# Reading a minibinder interface with an HDIG domain-containing protein

Our target was an HDIG domain-containing protein, with this sequence: MKVPSTDKCLRILSENGCEEAVVEHCRAVAQLSVRIAKRCGADQELVEAGALLHDIGRCRTHGVDHAVEGAKIASSLKLPQALVKVIERHIGGGISKAEAKRLGLPEKDYTPRTLEEMVVAHADNLLSGTKRTPVGQVVSQLIRKGMDEPAARVLRLHKALSEACRCDVDTIP

Our starting design was this 69-residue minibinder: DDIVDFFKDALEDIKNMPYADAKHFIEEHMRFARKLYRDGHISKKDLIKILKHLEKVFKIYKRIKGIKN

The two are predicted to dock like this:
Amino acid sequence: MKVPSTDKCLRILSENGCEEAVVEHCRAVAQLSVRIAKRCGADQELVEAGALLHDIGRCRTHGVDHAVEGAKIASSLKLPQALVKVIERHIGGGISKAEAKRLGLPEKDYTPRTLEEMVVAHADNLLSGTKRTPVGQVVSQLIRKGMDEPAARVLRLHKALSEACRCDVDTIP
Amino acid sequence: DDIVDFFKDALEDIKNMPYADAKHFIEEHMRFARKLYRDGHISKKDLIKILKHLEKVFKIYKRIKGIKN
Repeated sequence: MKVPSTDKCLRILSENGCEEAVVEHCRAVAQLSVRIAKRCGADQELVEAGALLHDIGRCRTHGVDHAVEGAKIASSLKLPQALVKVIERHIGGGISKAEAKRLGLPEKDYTPRTLEEMVVAHADNLLSGTKRTPVGQVVSQLIRKGMDEPAARVLRLHKALSEACRCDVDTIP
Repeated sequence: DDIVDFFKDALEDIKNMPYADAKHFIEEHMRFARKLYRDGHISKKDLIKILKHLEKVFKIYKRIKGIKN
């Protein structure tokens, strides 16, 4: 199984009935993900496809379970396992096994593990729709909501990727 | 260091907030800094630096707003 092309990814989104706003968000995440991947040496084809498809589960649900639903769709299409994991692990710097249990998700660890998984998850953190948001603002909003564990993970993910990129990821256009 | 840098812009963040919101913001960020220390993400030296900075930021905010202790 090979990573689908950009055109194939967009066709998959369209065929699954994804709304235009979701598609535009995924395009923005893909653009940022590729720019980050170029700086840190991540697999550009994998991050582009993963970013384009990361929110495909929103055609079925709007809850935190959209990552799990998206992974199911990607598996049913026989997409590479590496791509399925990028989709599954993209939410908010990850969802721990304990958090998954509390949220009613299958009880496993959904934290990003590979460089590619981290790139896509974090690019998603830094985009509200198509609007780029500095990591400081993202983290402060999570703190205000009392979501301290997600806030810490986003900040650590930003640090790890900035180290890998040898620049502050907020400075990558 | 990048984690410590997150706290540097706190004054810009709160300067236009009402007092209750600014106070809450500072308290939340101090709580978050202590959590980062407990979890091993920053040193005790960095925690002390952050807490002193946030205290200084709130003092400056109160002075700008004309609020007495």

The site was a mostly helical stretch of the target. There, V139, I143, A151, A152 and L155 offered a nonpolar patch, accompanied by polar S140, acidic D148 and E149, and basic R144, R156 and K159. The binder faced it with its first two helices and a loop.

Every structure here was computed rather than measured, as was every verdict on binding. Each mutant was compared with the best design so far, which we will call the template.

## 1. F32R

We begin in binder helix 2, where F32R put arginine in place of a ring that lay against target V139, I143, A151, A152 and L155.

The mutant scored below the template, so F32 stayed. No reliable bound arrangement emerged, leaving no new contacts to inspect. A charged side chain was probably a poor match for such nonpolar surroundings, where it would shed water with little in return.

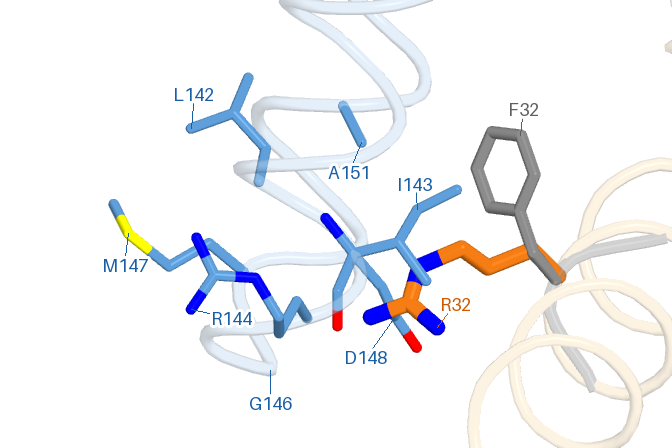
F32R laid onto the earlier design's pose near target I143, D148 and A151, with the old side chain in gray, the new one in orange and target residues in blue. These views use one predicted model apiece and draw its polar contacts as dashes; the description keeps to bonds found in a majority of the models.

## 2. F6H

Over in binder helix 1, F6 touched target G136, V139, I143 and L155. F6H exchanged its ring for the smaller, more polar ring of histidine.

This edit was predicted to impair binding and was dropped. The binder could not be placed with confidence, but a reasonable inference is that histidine supplied too little nonpolar surface for this patch.

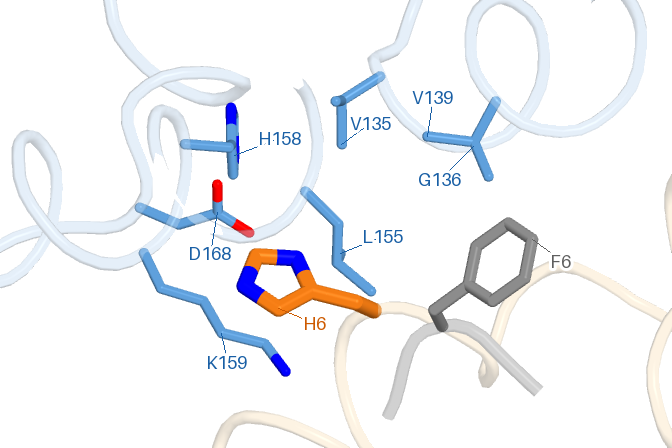
F6H beside target G136, V139 and L155.

## 3. K35Y

Binder K35, in helix 2, rested against target D148 and E149 and formed a salt bridge with the latter. K35Y replaced it with tyrosine.

The modelled interface improved, and this mutant became the template. Y35 gave up the salt bridge but still lay against both acidic residues, while binder H41 picked up target A152. A broad, rigid ring may have covered this surface better than a flexible lysine, and exposed salt bridges often contribute little because water competes for both charges.

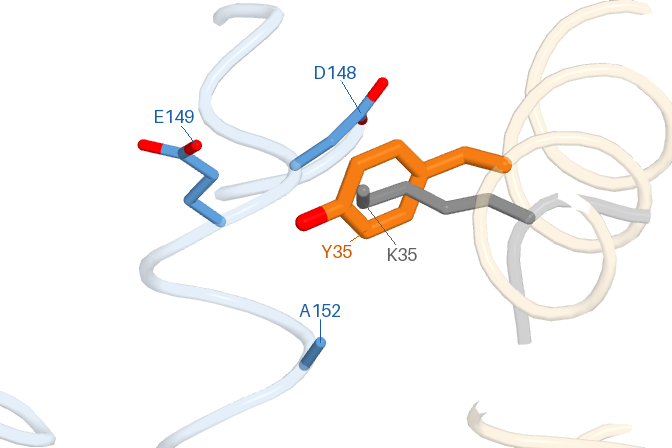
K35Y with target D148, E149 and A152.

## 4. I3M/E28F

Here two edits came together. I3M changed a binder helix 1 residue that sat against target L155, and E28F changed a helix 2 residue that only grazed target I143.

The pair scored far below the template and was set aside. The prediction gave no trustworthy placement. Methionine might have fitted less snugly than isoleucine, or phenylalanine might have crowded the interface, but we cannot assign the loss to either.

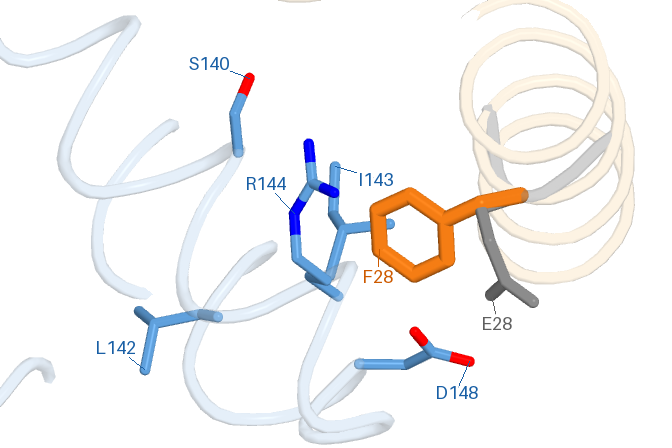
E28F laid onto the earlier design's pose, near target S140, I143 and R144.

## 5. D2I

Near the start of helix 1, binder D2 leaned on target K159. D2I swapped its carboxylate for a branched hydrocarbon.

The modelled interface improved greatly, and D2I joined K35Y in the template. I2 kept K159 and also reached target H158. Elsewhere, binder I3 gained contact with target K159, binder E28 with target R144, and binder Y35 with target A152.

Why would a nonpolar residue suit a lysine neighbor? Much of lysine is a hydrocarbon chain, and together with the histidine ring it plausibly gave isoleucine a surface to cover.

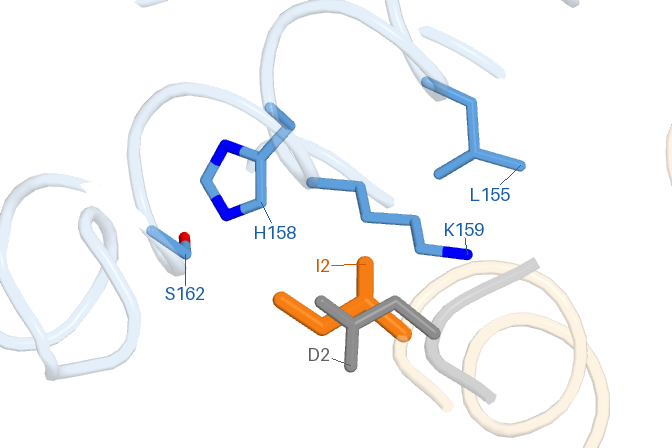
D2I near target L155, H158, K159 and S162.

## 6. F32L

In this template, binder F32 touched target V139, I143, D148, A151, A152 and L155. F32L put a smaller nonpolar side chain there.

The change was expected to hurt badly, and F32 was retained. Leucine reached only I143 and A152. Binder F6 also lost target I143, although binder I3 and R31 gained packing against target R156 and D148, respectively. Taken with F32R, this suggested that the position needed the size and shape of the ring as well as its nonpolar character.

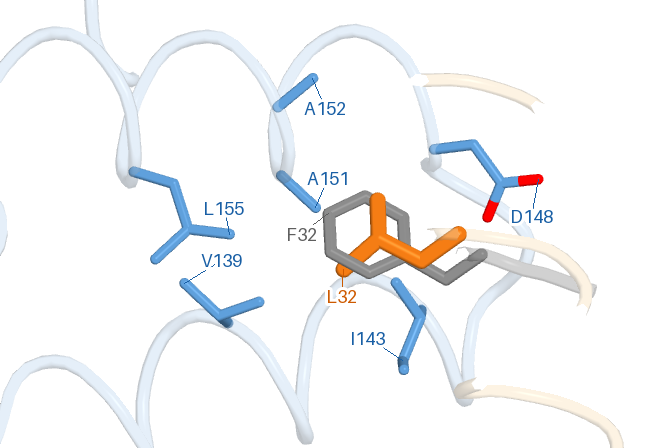
F32L among target V139, I143, A151, A152 and L155.

## 7. K49N

K49N placed asparagine in binder helix 3, where the lysine had no consistent contact with the target.

The mutant scored about level with the template, which stayed as it was. N49 made no lasting contact either, so the lost charge was presumably too remote to matter.

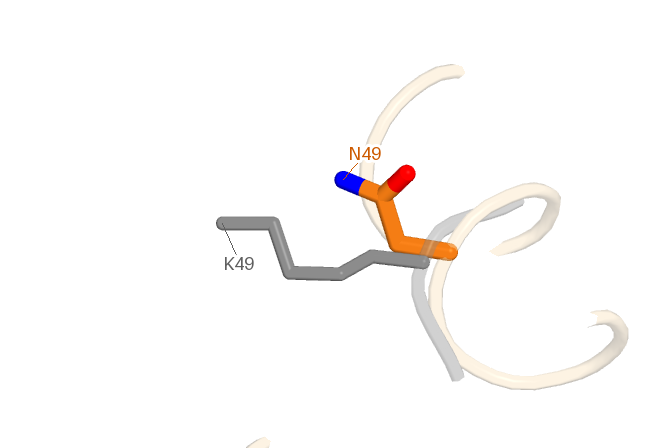
K49N, with no target residue close enough to be drawn.

## 8. F6S

Now back to binder F6 and its contacts with target G136, V139, I143 and L155. F6S reduced the ring to a short side chain bearing a hydroxyl.

The modelled interface deteriorated sharply, and the edit was discarded. Serine merely brushed target V135, G136 and L155. Binder R31 lost its hydrogen bond to the target I143 backbone, and binder E28 and F32 lost target R144 and A152, respectively. New contacts, including binder I2 with target S162 and D168, did not compensate. As with histidine, the likely problem was poorer coverage of the nonpolar patch.

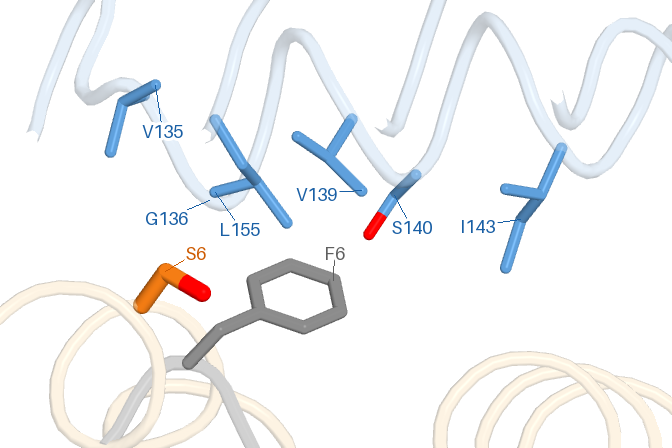
F6S with target V135, G136, V139, I143 and L155.

## 9. Y35H/L36W

Y35H/L36W changed neighbors in binder helix 2. Y35 had covered target D148, E149 and A152, and L36 had also touched A152.

Together they were predicted to impair binding severely, and neither was kept. H35 scarcely reached D148, while W36 lay against target L155. In the binder's N-terminal region, D1 lost its salt bridge to target K159, and I2 and I3 lost target H158 and L155, respectively. Bulky tryptophan may have displaced I3, or histidine may have covered too little surface. This mutant could not separate those explanations.

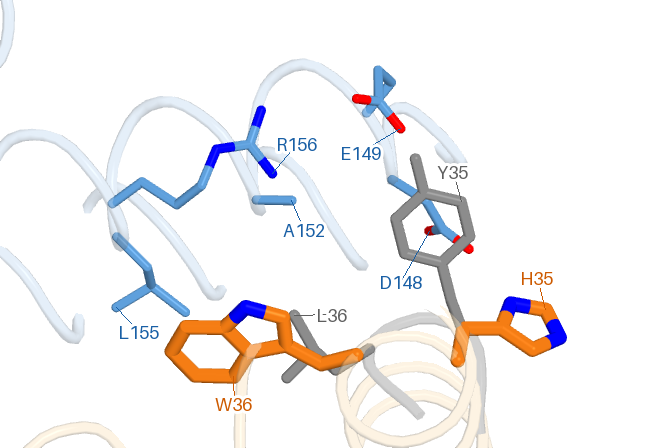
Y35H/L36W beside target D148, E149, A152 and L155.

## 10. Y35F

Y35F removed just the hydroxyl from binder Y35, the residue lying over target D148, E149 and A152.

Predicted binding was essentially unchanged, and the template kept tyrosine. Phenylalanine touched the same residues, which suggested that the six-membered ring did the work and the hydroxyl was dispensable.

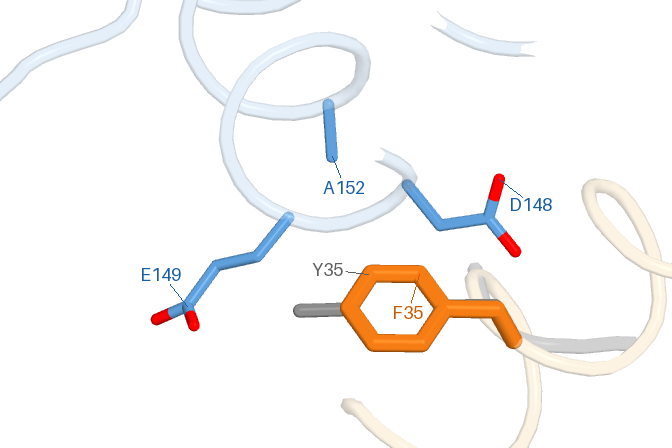
Y35F with target D148, E149 and A152.

## 11. H29R/R31F

Consider next H29R/R31F, in binder helix 2. H29 had hydrogen-bonded to target S140 and rested on target I143. R31 had made a hydrogen bond to that isoleucine's backbone and a salt bridge to target D148.

This mutant was a much poorer predicted binder and was left behind. It sat differently on the target, with R29 skimming target A152 and F31 against target K159. The original polar contacts may have helped set the binder's orientation, though neither edit was tested alone.

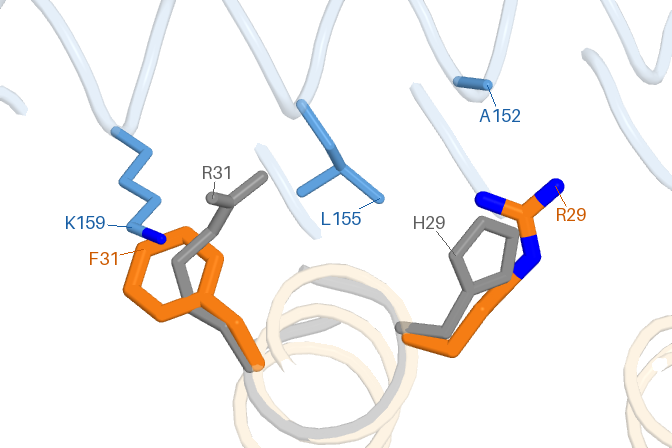
H29R/R31F with the old binder laid onto the new pose, near target A152, L155 and K159.

## 12. F25N

Binder F25, also in helix 2, made only glancing contact with target S140. F25N replaced it with a small amide.

The result was close to a tie, so F25 remained. N25 brushed target R144, while binder F6 lost target I143 and binder H29 lost its hydrogen bond to S140. The ring at 25 seemed peripheral, but the contacts did not explain why those other losses cost so little.

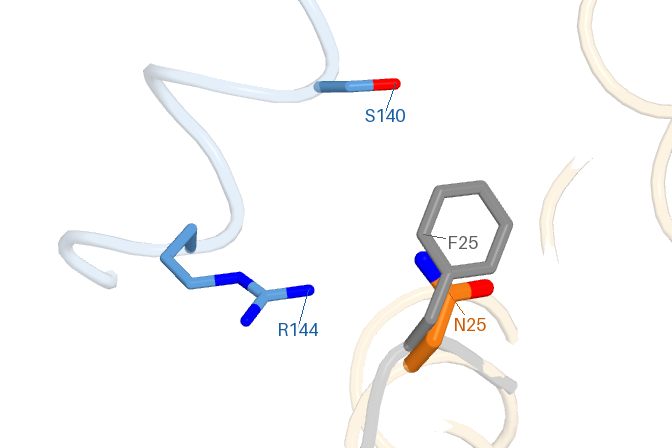
F25N near target S140 and R144.

## 13. F6Q/H41D

F6Q/H41D combined edits in separate parts of the binder. F6 had covered target G136, V139, I143 and L155, while H41, in a loop, had lain against target R156 and hydrogen-bonded to it.

The pair was expected neither to help nor to hurt, and the template stood. Of the ring's partners, Q6 kept only L155. D41 formed a salt bridge with R156, as did binder D39, and binder I2 and H29 gained packing against target D168 and S140, respectively.

Given the earlier polar replacements of F6, one reading is that new charge pairing offset lost packing. Alternatively, glutamine may simply have been better tolerated than histidine or serine.

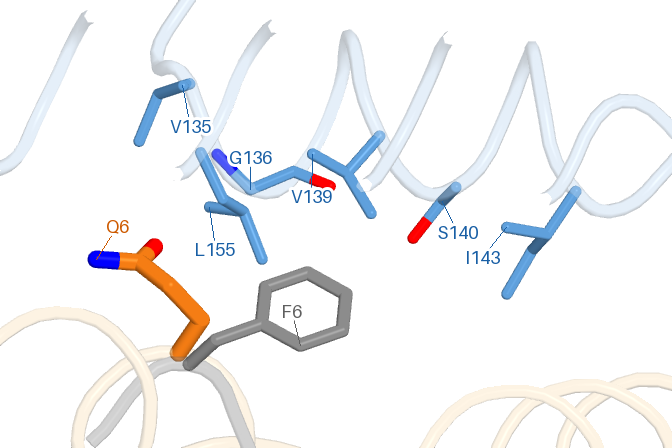
F6Q with target G136, V139, I143 and L155.

## 14. E28S/H41D

In E28S/H41D, the same loop edit had a different partner. Binder E28 had rested against target I143 and R144, and binder H41 had its hydrogen bond and packing with target R156.

This mutant scored above the template, and both edits were carried forward. S28 made only faint contact with I143 and R144. Binder D41 and D39 again formed salt bridges with R156, binder H24 gained a hydrogen bond to the R144 backbone, and binder H29 settled against target S140.

Carboxylates are natural partners for arginine, and a smaller residue at 28 may have let helix 2 sit more comfortably. Still, the credit belonged to the pair, since neither edit appeared alone.

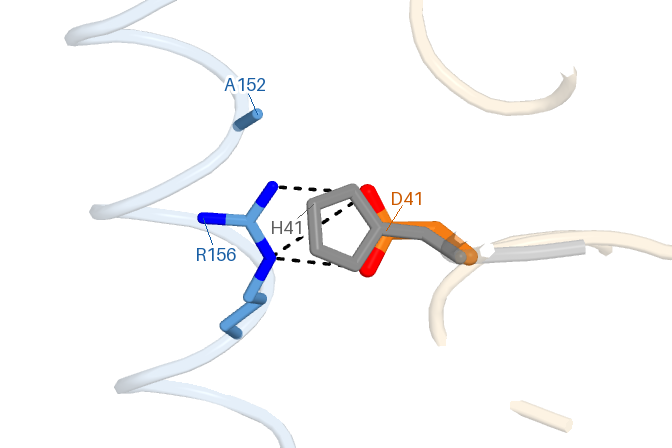
H41D beside target A152 and R156.

## 15. S28A

S28A took the hydroxyl off binder S28, which had only lightly touched target I143 and R144.

The modelled interface held steady, and serine stayed. Alanine rested against I143. Either small side chain apparently sufficed, with no particular need for the hydroxyl.

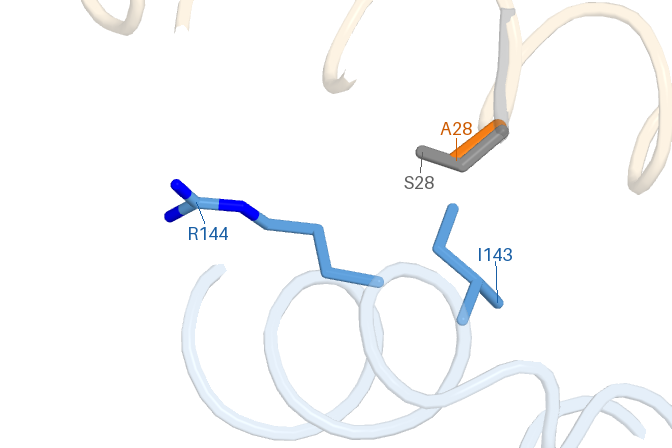
S28A near target I143 and R144.

## 16. E55K

E55K reversed a charge in binder helix 3, at a residue with no persistent target contact.

It made no appreciable difference to predicted binding and was not adopted. K55 also stayed clear of the target, consistent with this part of the helix lying outside the interface.

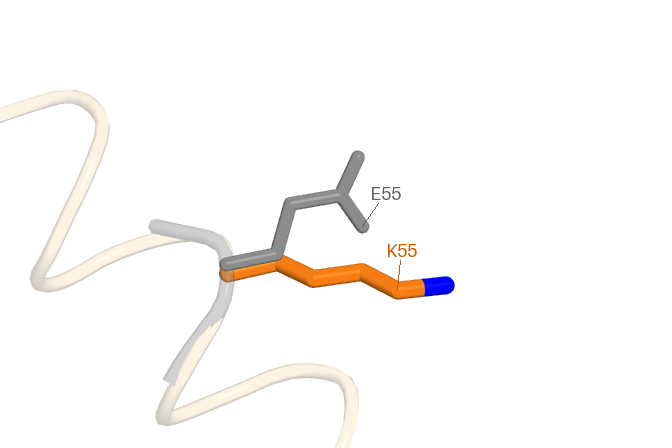
E55K, with no target residue near enough to be shown.

## What the predictions favored

The best design carried D2I/E28S/K35Y/H41D. It scored far above the start, and its interface was predicted with confidence.

Its sequence was: DIIVDFFKDALEDIKNMPYADAKHFIESHMRFARYLYRDGDISKKDLIKILKHLEKVFKIYKRIKGIKN

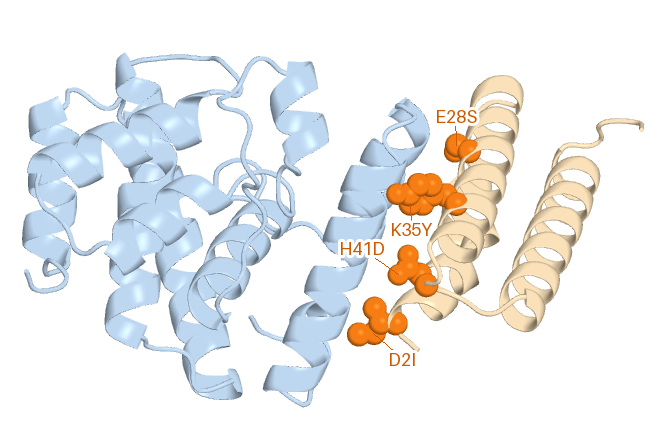
The whole final complex, with the target in pale blue, the binder in pale orange and the side chains that differ from the start as orange spheres.

So what did this target want? At the center, the predictions favored phenylalanines at binder positions 6 and 32, covering the patch around target V139, I143 and L155. Around them, they favored isoleucine at binder position 2 against target H158 and K159, and tyrosine or phenylalanine at 35 over target D148, E149 and A152. Binder I3 and L36 added nonpolar packing, though neither was tested alone.

The preferred polar arrangement kept binder H29 by target S140, and binder R31 by target D148 and the I143 backbone. A small residue at binder position 28 was favored in combination with aspartate at 41, which joined binder D39 in pairing with target R156. Binder positions 25, 49 and 55 tolerated the edits tried.

The predictions argued against shrinking or charging binder F32, and against histidine or serine in place of binder F6. They also disfavored the paired edits that brought a bulky ring to binder position 28 or 36, or replaced H29 and R31 together.